# Minibinder variants against a CheY-like response regulator

The target is a response regulator receiver domain protein (CheY-like) from Methanomicrobiales.

Target sequence: MSDQTIFIVEDNPVIADLISWRLTEMGYHVAGTAEDSTQALIRIGEIHPALVLMDINLPGEMDGIDAASEIIEKFKIPIVYISSILDADIMERAKKTKPRGYIVKPFTDNQLRATIEMALQG

Starting binder sequence: HNYTRAELFDLLLRFWADVQRREGRDFTFADTVFIVDTEMSKQKSNTARVTFTEDGEEISFEITKAELLALLREYRARQ

Predicted structure:
């Protein structure tokens, strides 16, 4: 329970709040959210959550896949990607980072729960 | 639009009831908010026009992303 801390990287405040709420109701601790890659890297390094939910489509020069790569390499924290639309090239880039999961928006509570449970088992 | 927050909340809850009738009772309020936000994203807009049917009548309302977020947080706080 205390080792079930999750950090959310998402620039859409509605989605960030929805995900945070669903995770809290599932019994997870949401350690925080960030709207961009720079703040995400700083806060994840300070918090060291058990899992990061990463929106692929973040604003700025560093997208969610670049940020995830750095988080995995630097902090060894598992990543679950969140995406609205799948492009084959984007999917291939994401797969190369070896994430623990991938979920497409919009998703149901059951889809989120299953994805998180599998990602944390590894 | 000129709806109060309480009126928008009522409209969104009624939209949720319509979605449950079409998609099933397991469809949550959060899922409904997801639908509305997805429509905003598809239109590249901070506003969505939501249309649903209630008792054979078509009902339509507009909602902004800021209003949607406020309603989501209000519903969450009531739980």
């Amino acid at each position: 329970m205390s080792d079930q801390t999750i950090f959310i990287v998402e620039d859409n405040p509605v989605i960030a709040d929805l995900i945070s709420w669903r995770l809290t109701e599932m019994g997870y601790h949401v350690a925080g959210t960030a709207e961009d890659s720079t703040q995400a890297l700083i806060r994840i390094g300070e918090i060291h959550p058990a899992l990061v939910l990463m929106d692929i489509n973040l604003p700025g020069e560093m997208d969610g896949i670049d940020a995830a790569s750095e988080i995995i390499e630097k902090f060894k924290i598992p990543i679950v990607y969140i995406s609205s639309i799948l492009d084959a090239d984007i999917m291939e880039r994401a797969k190369k980072t070896k994430p623990r999961g991938y979920i497409v928006k919009p998703f149901t509570d059951n889809q989120l729960r299953a994805t998180i449970e599998m990602a944390l088992q590894g | 639009h000129n709806y109060t927050r309480a009126e928008l909340f009522d409209l969104l809850l009624r939209f949720w009831a319509d979605v449950q009738r079409r998609e099933g009772r397991d469809f949550t309020f959060a899922d409904t908010v997801f639908i509305v936000d997805t429509e905003m994203s598809k239109q590249k807009s901070n506003t969505a026009r939501v249309t649903f049917t209630e008792d054979g009548e078509e009902i339509s309302f507009e909602i902004t992303k800021a209003e949607l977020l406020a309603l989501l947080r209000e519903y969450r706080a009531r739980q």

All structures and effects described here are computed predictions, and none has been confirmed by experiment.

## 1. Ala30 to lysine

Lysine in place of Ala30, in the binder's second helix, is predicted to weaken binding greatly. The alanine rests against target Trp21, whereas the lysine variant cannot be placed reliably on the target. A long, charged side chain probably does not fit here, and nearby target Arg22 may repel it.

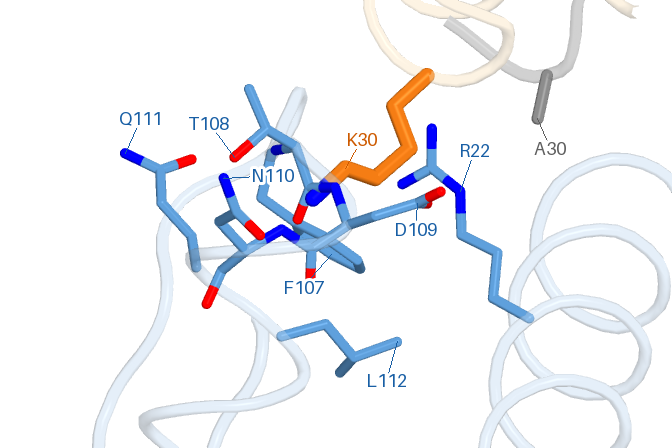
Lysine (orange) in place of Ala30 (gray), overlaid on the earlier design's pose, with target residues including Arg22, Phe107 and Asp109 in blue. The close-ups each come from a single predicted structure, whose polar contacts are dashed; the text follows the consensus of the predictions, so the two can differ.

## 2. Asp31 to glutamate

With glutamate in place of Asp31, in the second helix, predicted affinity rises. The aspartate forms a salt bridge with target Arg22 but lies near the like charge of target Asp109. Glutamate trades both for contact with target Thr108, and binder Ala30 gains contacts with target Leu18 and Arg22. The extra methylene may ease the repulsion and let the helix settle closer. Glu31 enters the working design.

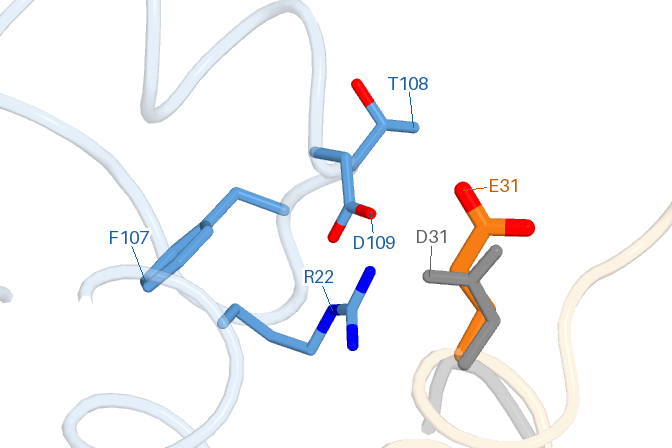
Glutamate in place of Asp31, with target Arg22, Phe107, Thr108 and Asp109.

## 3. Lys65 to tyrosine

Tyrosine in place of Lys65, in the third helix, is predicted to be strongly deleterious. The lysine hydrogen-bonds to target Asn12 and lies along target Pro13 and Val14. Tyrosine only grazes Asn12 and Val14, and binder Asp37 also loses contact with target Val14. The rigid ring seems unable to follow the surface as the flexible lysine does.

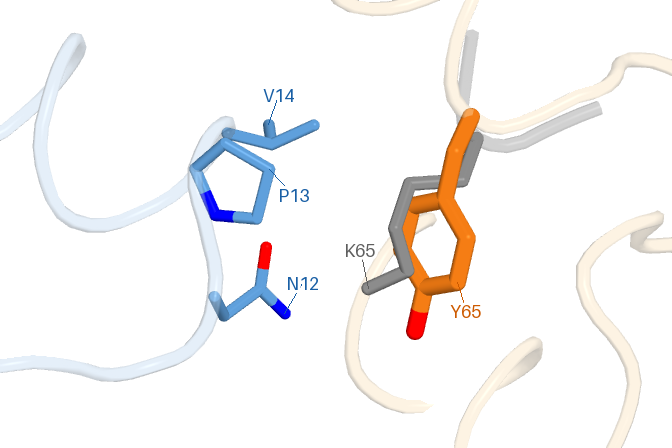
Tyrosine in place of Lys65, with target Asn12, Pro13 and Val14.

## 4. Lys65 to isoleucine

Isoleucine in place of Lys65 comes out behind in the prediction. It preserves the packing against target Pro13 and Val14, but its side chain cannot hydrogen-bond to target Asn12, and binder Asp37 again parts from target Val14. Nonpolar contact appears to replace only part of what lysine supplies, so Lys65 stays.

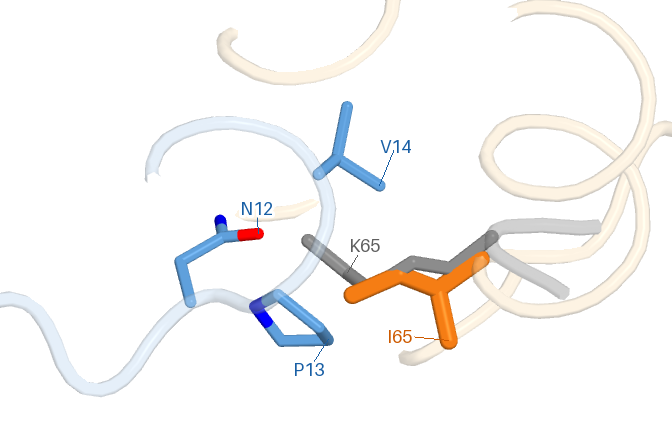
Isoleucine in place of Lys65, with target Asn12, Pro13 and Val14.

## 5. Arg25 to asparagine

Asparagine in place of Arg25, in a binder loop, is predicted to be neutral. The arginine only brushes target Thr108, and asparagine makes no lasting contact, which suggests that this position contributes little to the interface. The working design keeps Arg25.

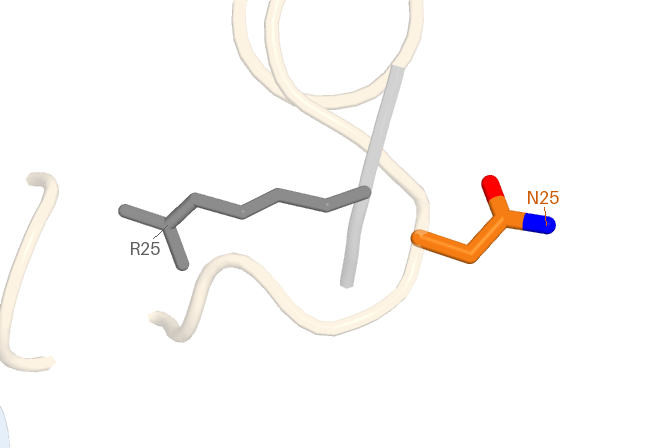
Asparagine in place of Arg25, with the earlier binder overlaid on the new pose and no target residue near enough to draw.

## 6. Glu31 to lysine

With lysine in place of Glu31, predicted affinity falls sharply. The contact with target Thr108 disappears, lysine finds no stable partner, and the binder shifts on the target. Binder Ala30 separates from target Trp21 and Arg22, and binder Asp37 from target Val14. A positive charge near target Arg22 may be what displaces the helix.

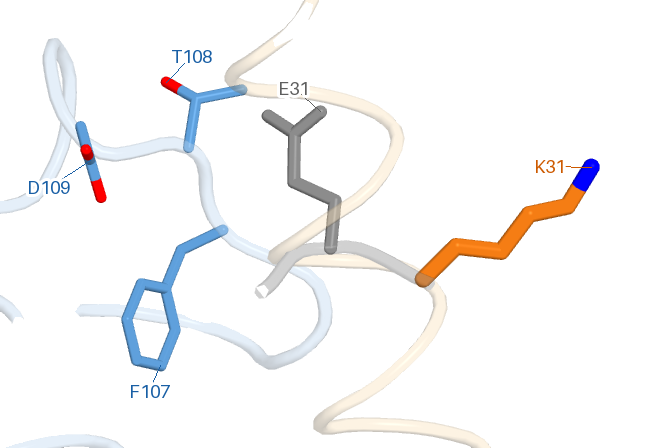
Lysine in place of Glu31, with target Phe107, Thr108 and Asp109.

## 7. Ala30 to valine

Valine in place of Ala30 is expected to reduce affinity. It touches the same target residues as alanine, Leu18, Trp21 and Arg22, but neighbouring binder Glu31 loses contact with target Thr108. Together with the lysine result, this suggests a tight space where even two more methyl groups disturb the seating of the helix. Ala30 is retained.

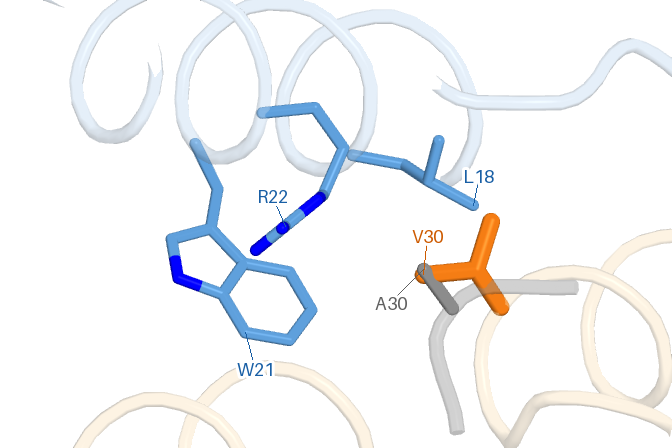
Valine in place of Ala30, with target Leu18, Trp21 and Arg22.

## 8. Asp37 to arginine

Arginine in place of Asp37, in the second helix, comes out far behind in the prediction. The aspartate hydrogen-bonds to target Asn12 and sits against target Val14 and Ile15. The arginine variant has no dependable bound arrangement, so its contacts cannot be read. The side chain is plausibly too large for so close an approach.

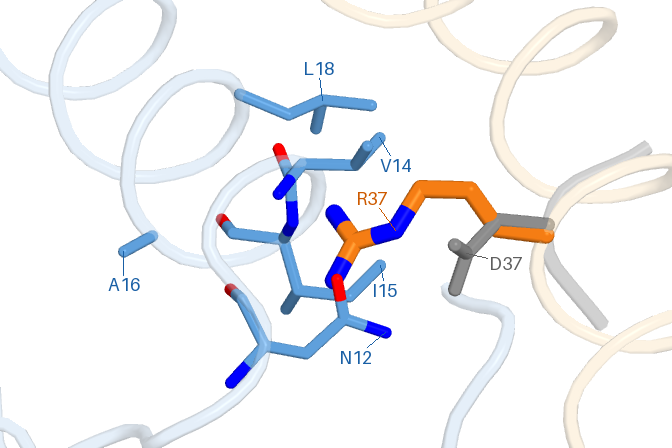
Arginine in place of Asp37, overlaid on the earlier design's pose, with target residues including Asn12, Val14 and Ile15.

## 9. Leu69 to tyrosine

Tyrosine in place of Leu69, in the third helix, is expected to reduce affinity severely. Leucine fits against target Pro13, Val14 and Asp17, while with tyrosine the binder's placement becomes uncertain. Either the bulky ring or its polar hydroxyl could be at fault.

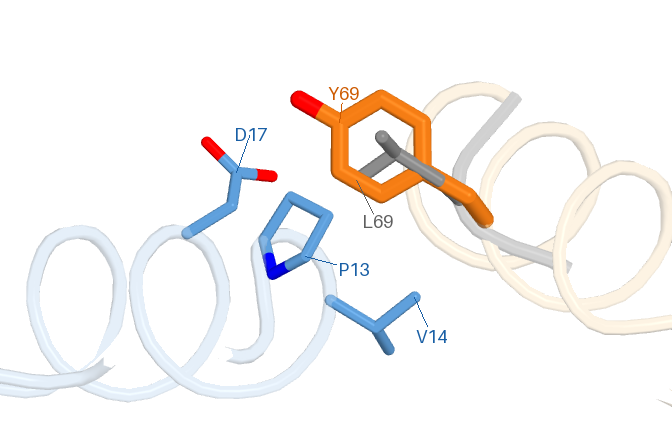
Tyrosine in place of Leu69, with target Pro13, Val14 and Asp17.

## 10. Leu69 to phenylalanine

Phenylalanine in place of Leu69 is predicted to weaken binding greatly. Leucine's fit against target Pro13, Val14 and Asp17 again gives way to a poorly defined complex. Since phenylalanine has no hydroxyl, the size or flat shape of the ring is the likelier problem in both trials.

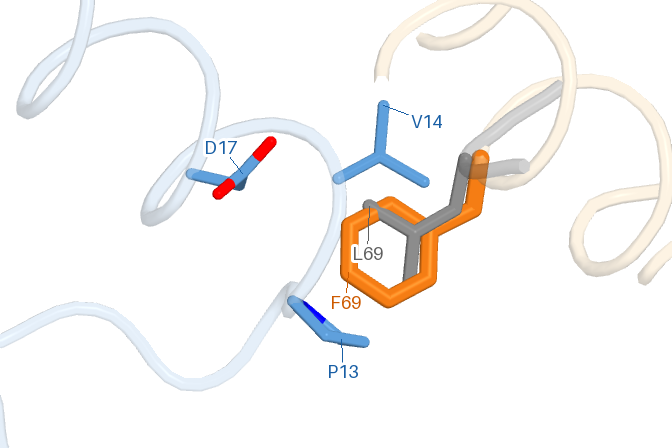
Phenylalanine in place of Leu69, with target Pro13, Val14 and Asp17.

## 11. Phe34 to leucine

Leucine in place of Phe34, in the second helix, is predicted to strengthen binding. Phenylalanine touches target Ile15, Leu18, Lys105, Pro106 and Phe107, and leucine keeps only Leu18, Pro106 and Phe107. The contacts alone do not explain the gain, though a smaller, more adaptable side chain may sit more easily in this largely nonpolar patch. Leu34 is carried forward with Glu31.

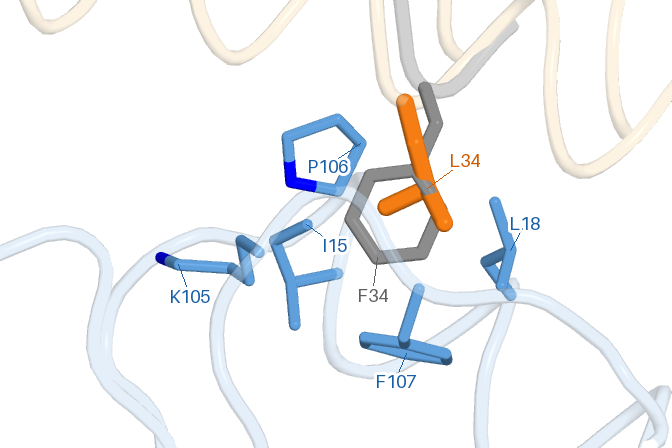
Leucine in place of Phe34, with target Ile15, Leu18, Lys105, Pro106 and Phe107.

## 12. Leu69 to glycine

With glycine in place of Leu69, predicted affinity falls steeply. Of leucine's contacts, only a faint touch on target Val14 survives. Binder Asp37 also loses target Val14, binder Lys65 its hydrogen bond to target Asn12, and binder Leu72 its contact with target Asp17. Removing the side chain probably leaves a gap, and glycine may loosen the helix as well.

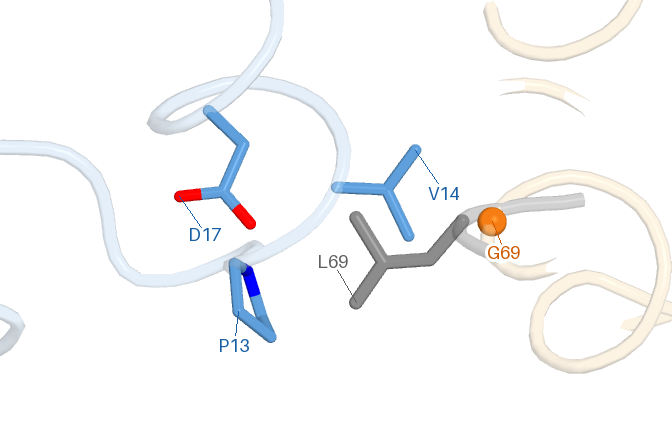
Glycine in place of Leu69, with target Pro13, Val14 and Asp17.

## 13. Leu69 to tryptophan

Tryptophan in place of Leu69 is predicted to be highly deleterious. It reaches target Pro13 and Val14, but both it and binder Leu72 lose target Asp17. Although binder Thr38 gains target Lys105, binder Leu34 leaves target Leu18 and binder Glu31 nears the like charge of target Asp109. With the aromatic residues and glycine all faring badly, the site appears to suit a medium-sized aliphatic side chain, and Leu69 stays.

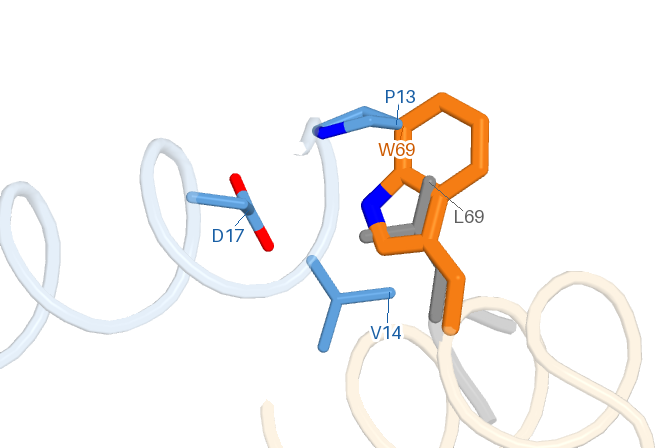
Tryptophan in place of Leu69, with target Pro13, Val14 and Asp17.

## 14. Leu72 to tryptophan

Tryptophan in place of Leu72, in the third helix, comes out behind in the prediction. It keeps leucine's contacts with target Asp17, Leu18 and Trp21 and adds a hydrogen bond to Asp17. Binder Thr38 also gains target Lys105, and binder Gln79 gains target Trp21. However, binder Leu69 loses target Asp17, binder Tyr75 loses target Trp21, and binder Glu31 approaches the negative charge of target Asp109. The large ring seems to make its contacts at its neighbours' expense.

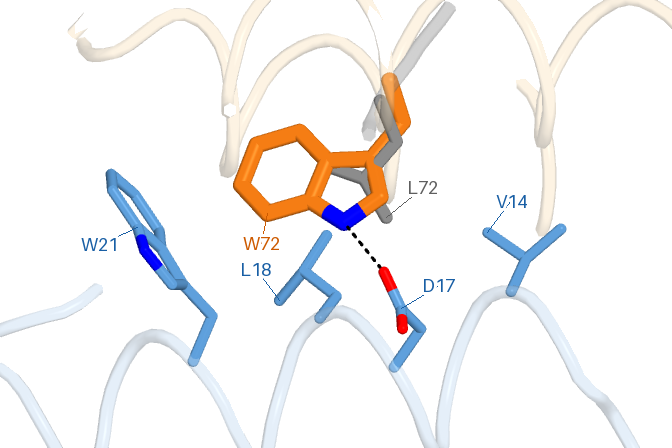
Tryptophan in place of Leu72, with target Val14, Asp17, Leu18 and Trp21.

## 15. Asp37 to alanine

Alanine in place of Asp37 is expected to enhance affinity. It still sits against target Val14 and Ile15, and the hydrogen bond with target Asn12 now runs through the backbone. Along the same helix, binder Leu34 gains target Ile15, binder Thr38 meets target Lys105, and binder Ser41 hydrogen-bonds to target Asn12. In exchange, binder Leu34 loses target Leu18, binder Lys65 its hydrogen bond to target Asn12, and binder Leu69 its contact with target Pro13.

A small, helix-favoring residue probably spares the cost of burying a charge against nonpolar side chains, a reading that also fits the arginine result. Ala37 joins the working design.

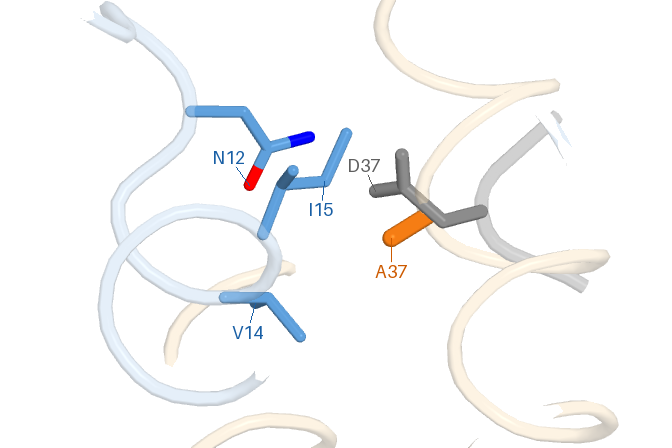
Alanine in place of Asp37, with target Asn12, Val14 and Ile15.

## 16. Leu72 to arginine

With arginine in place of Leu72, predicted affinity falls. Arginine keeps the contacts with target Leu18 and Trp21 and forms a salt bridge with target Asp17, but binder Arg76 loses its own bridge to that residue. Binder Ala30 loses target Leu18 as binder Leu34 regains it, and binder Lys65 gains target Val14. The new bridge thus seems merely to replace an existing one, while putting a charge beside a nonpolar surface. Leu72 is kept.

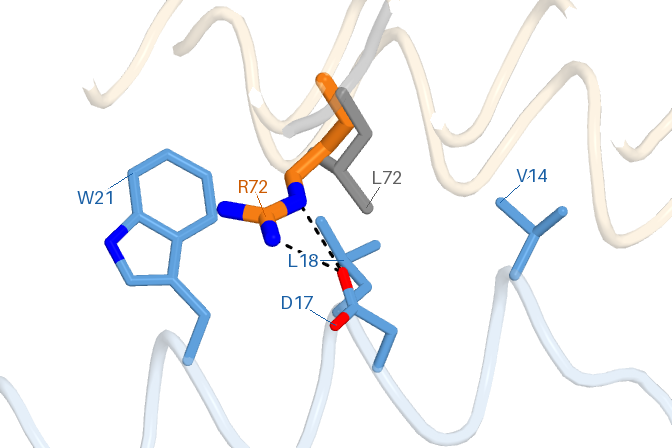
Arginine in place of Leu72, with target Val14, Asp17, Leu18 and Trp21.

## 17. Leu34 to aspartate

Aspartate in place of Leu34 is predicted to weaken binding severely. Leucine lies against target Ile15, Pro106 and Phe107. Aspartate keeps only Pro106 of these, while touching target Leu18 and forming a salt bridge with target Arg22. Binder Ala30, Glu31 and Ile35 lose target Leu18, Thr108 and Pro106, respectively. Neither the bridge nor new third-helix contacts with target Pro13 and Asp17 appear to make up for placing a charge in a nonpolar patch.

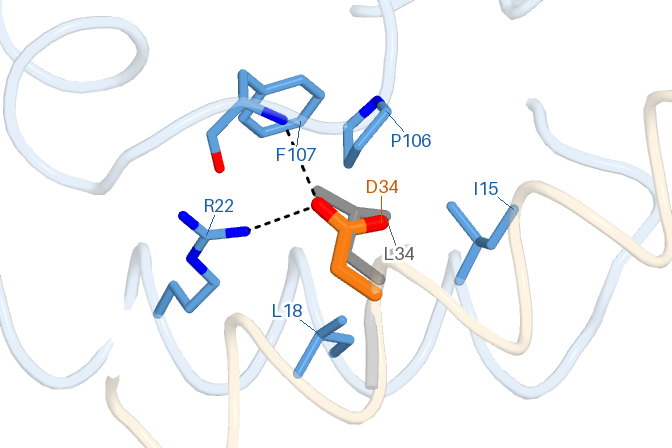
Aspartate in place of Leu34, with target Ile15, Leu18, Arg22, Pro106 and Phe107.

## 18. Leu34 to glutamate

Glutamate in place of Leu34 comes out far behind in the prediction. It too pairs with target Arg22 and keeps target Pro106 while giving up target Ile15 and Phe107. Binder Ala30 loses target Leu18 and Trp21, and binder Glu31 loses target Thr108. The longer acid offers no rescue, which points to charge rather than reach as the problem, and Leu34 stays.

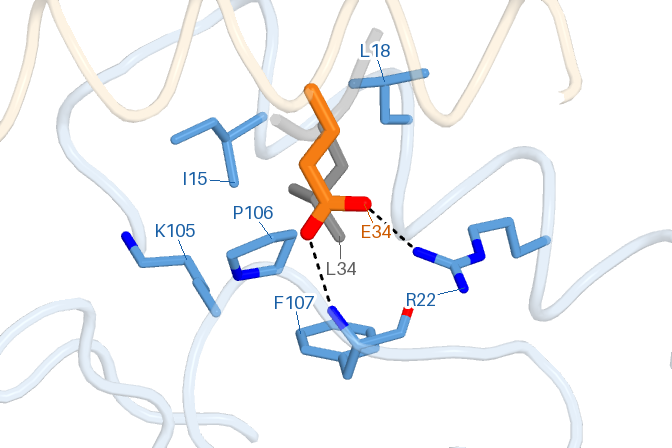
Glutamate in place of Leu34, with target residues including Ile15, Arg22, Pro106 and Phe107.

## The final design and what the predictions favor

The best design overall carries glutamate in place of Asp31, leucine in place of Phe34 and alanine in place of Asp37. It comes out far ahead of the starting design in the prediction, and its interface is modelled with confidence.

Final binder sequence: HNYTRAELFDLLLRFWADVQRREGRDFTFAETVLIVATEMSKQKSNTARVTFTEDGEEISFEITKAELLALLREYRARQ

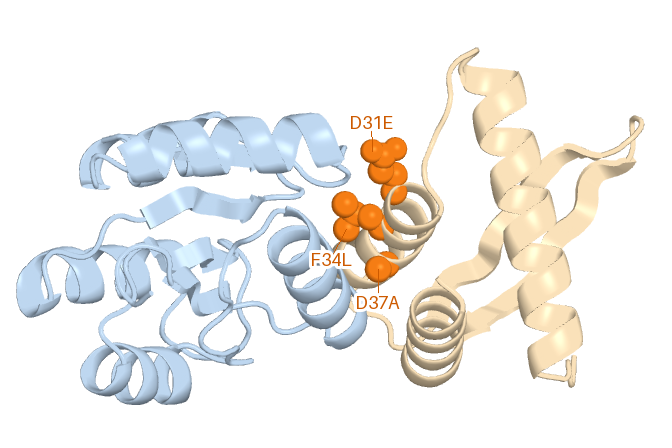
The whole final complex, with the target in pale blue, the binder in pale orange and the side chains that differ from the start as orange spheres.

The predictions favor two binder helices that cover the nonpolar surface formed by target Val14, Ile15, Leu18, Trp21, Pro106 and Phe107. On the binder's second helix, they prefer small alanines at positions 30 and 37 and a hydrophobic residue at 34, with leucine ahead of phenylalanine. Position 31 does best with glutamate, which in the final model touches target Thr108 and hydrogen-bonds to the backbone of target Asp109.

On the third helix, they favor leucines at 69 and 72 and a flexible lysine at 65, beside target Asn12. Binder Arg73 and Arg76 form salt bridges with target Asp17, and binder Val33, Leu68 and Tyr75 add packing, although no trial tests these positions.

The substitutions to avoid, going by the predictions, are added bulk at binder positions 30 and 37, a positive charge at 31, an acid at 34, tyrosine or isoleucine at 65, an aromatic ring or glycine at 69, and tryptophan or arginine at 72. In these trials, a new salt bridge or hydrogen bond does not raise predicted affinity when it comes at the cost of a well-fitting leucine.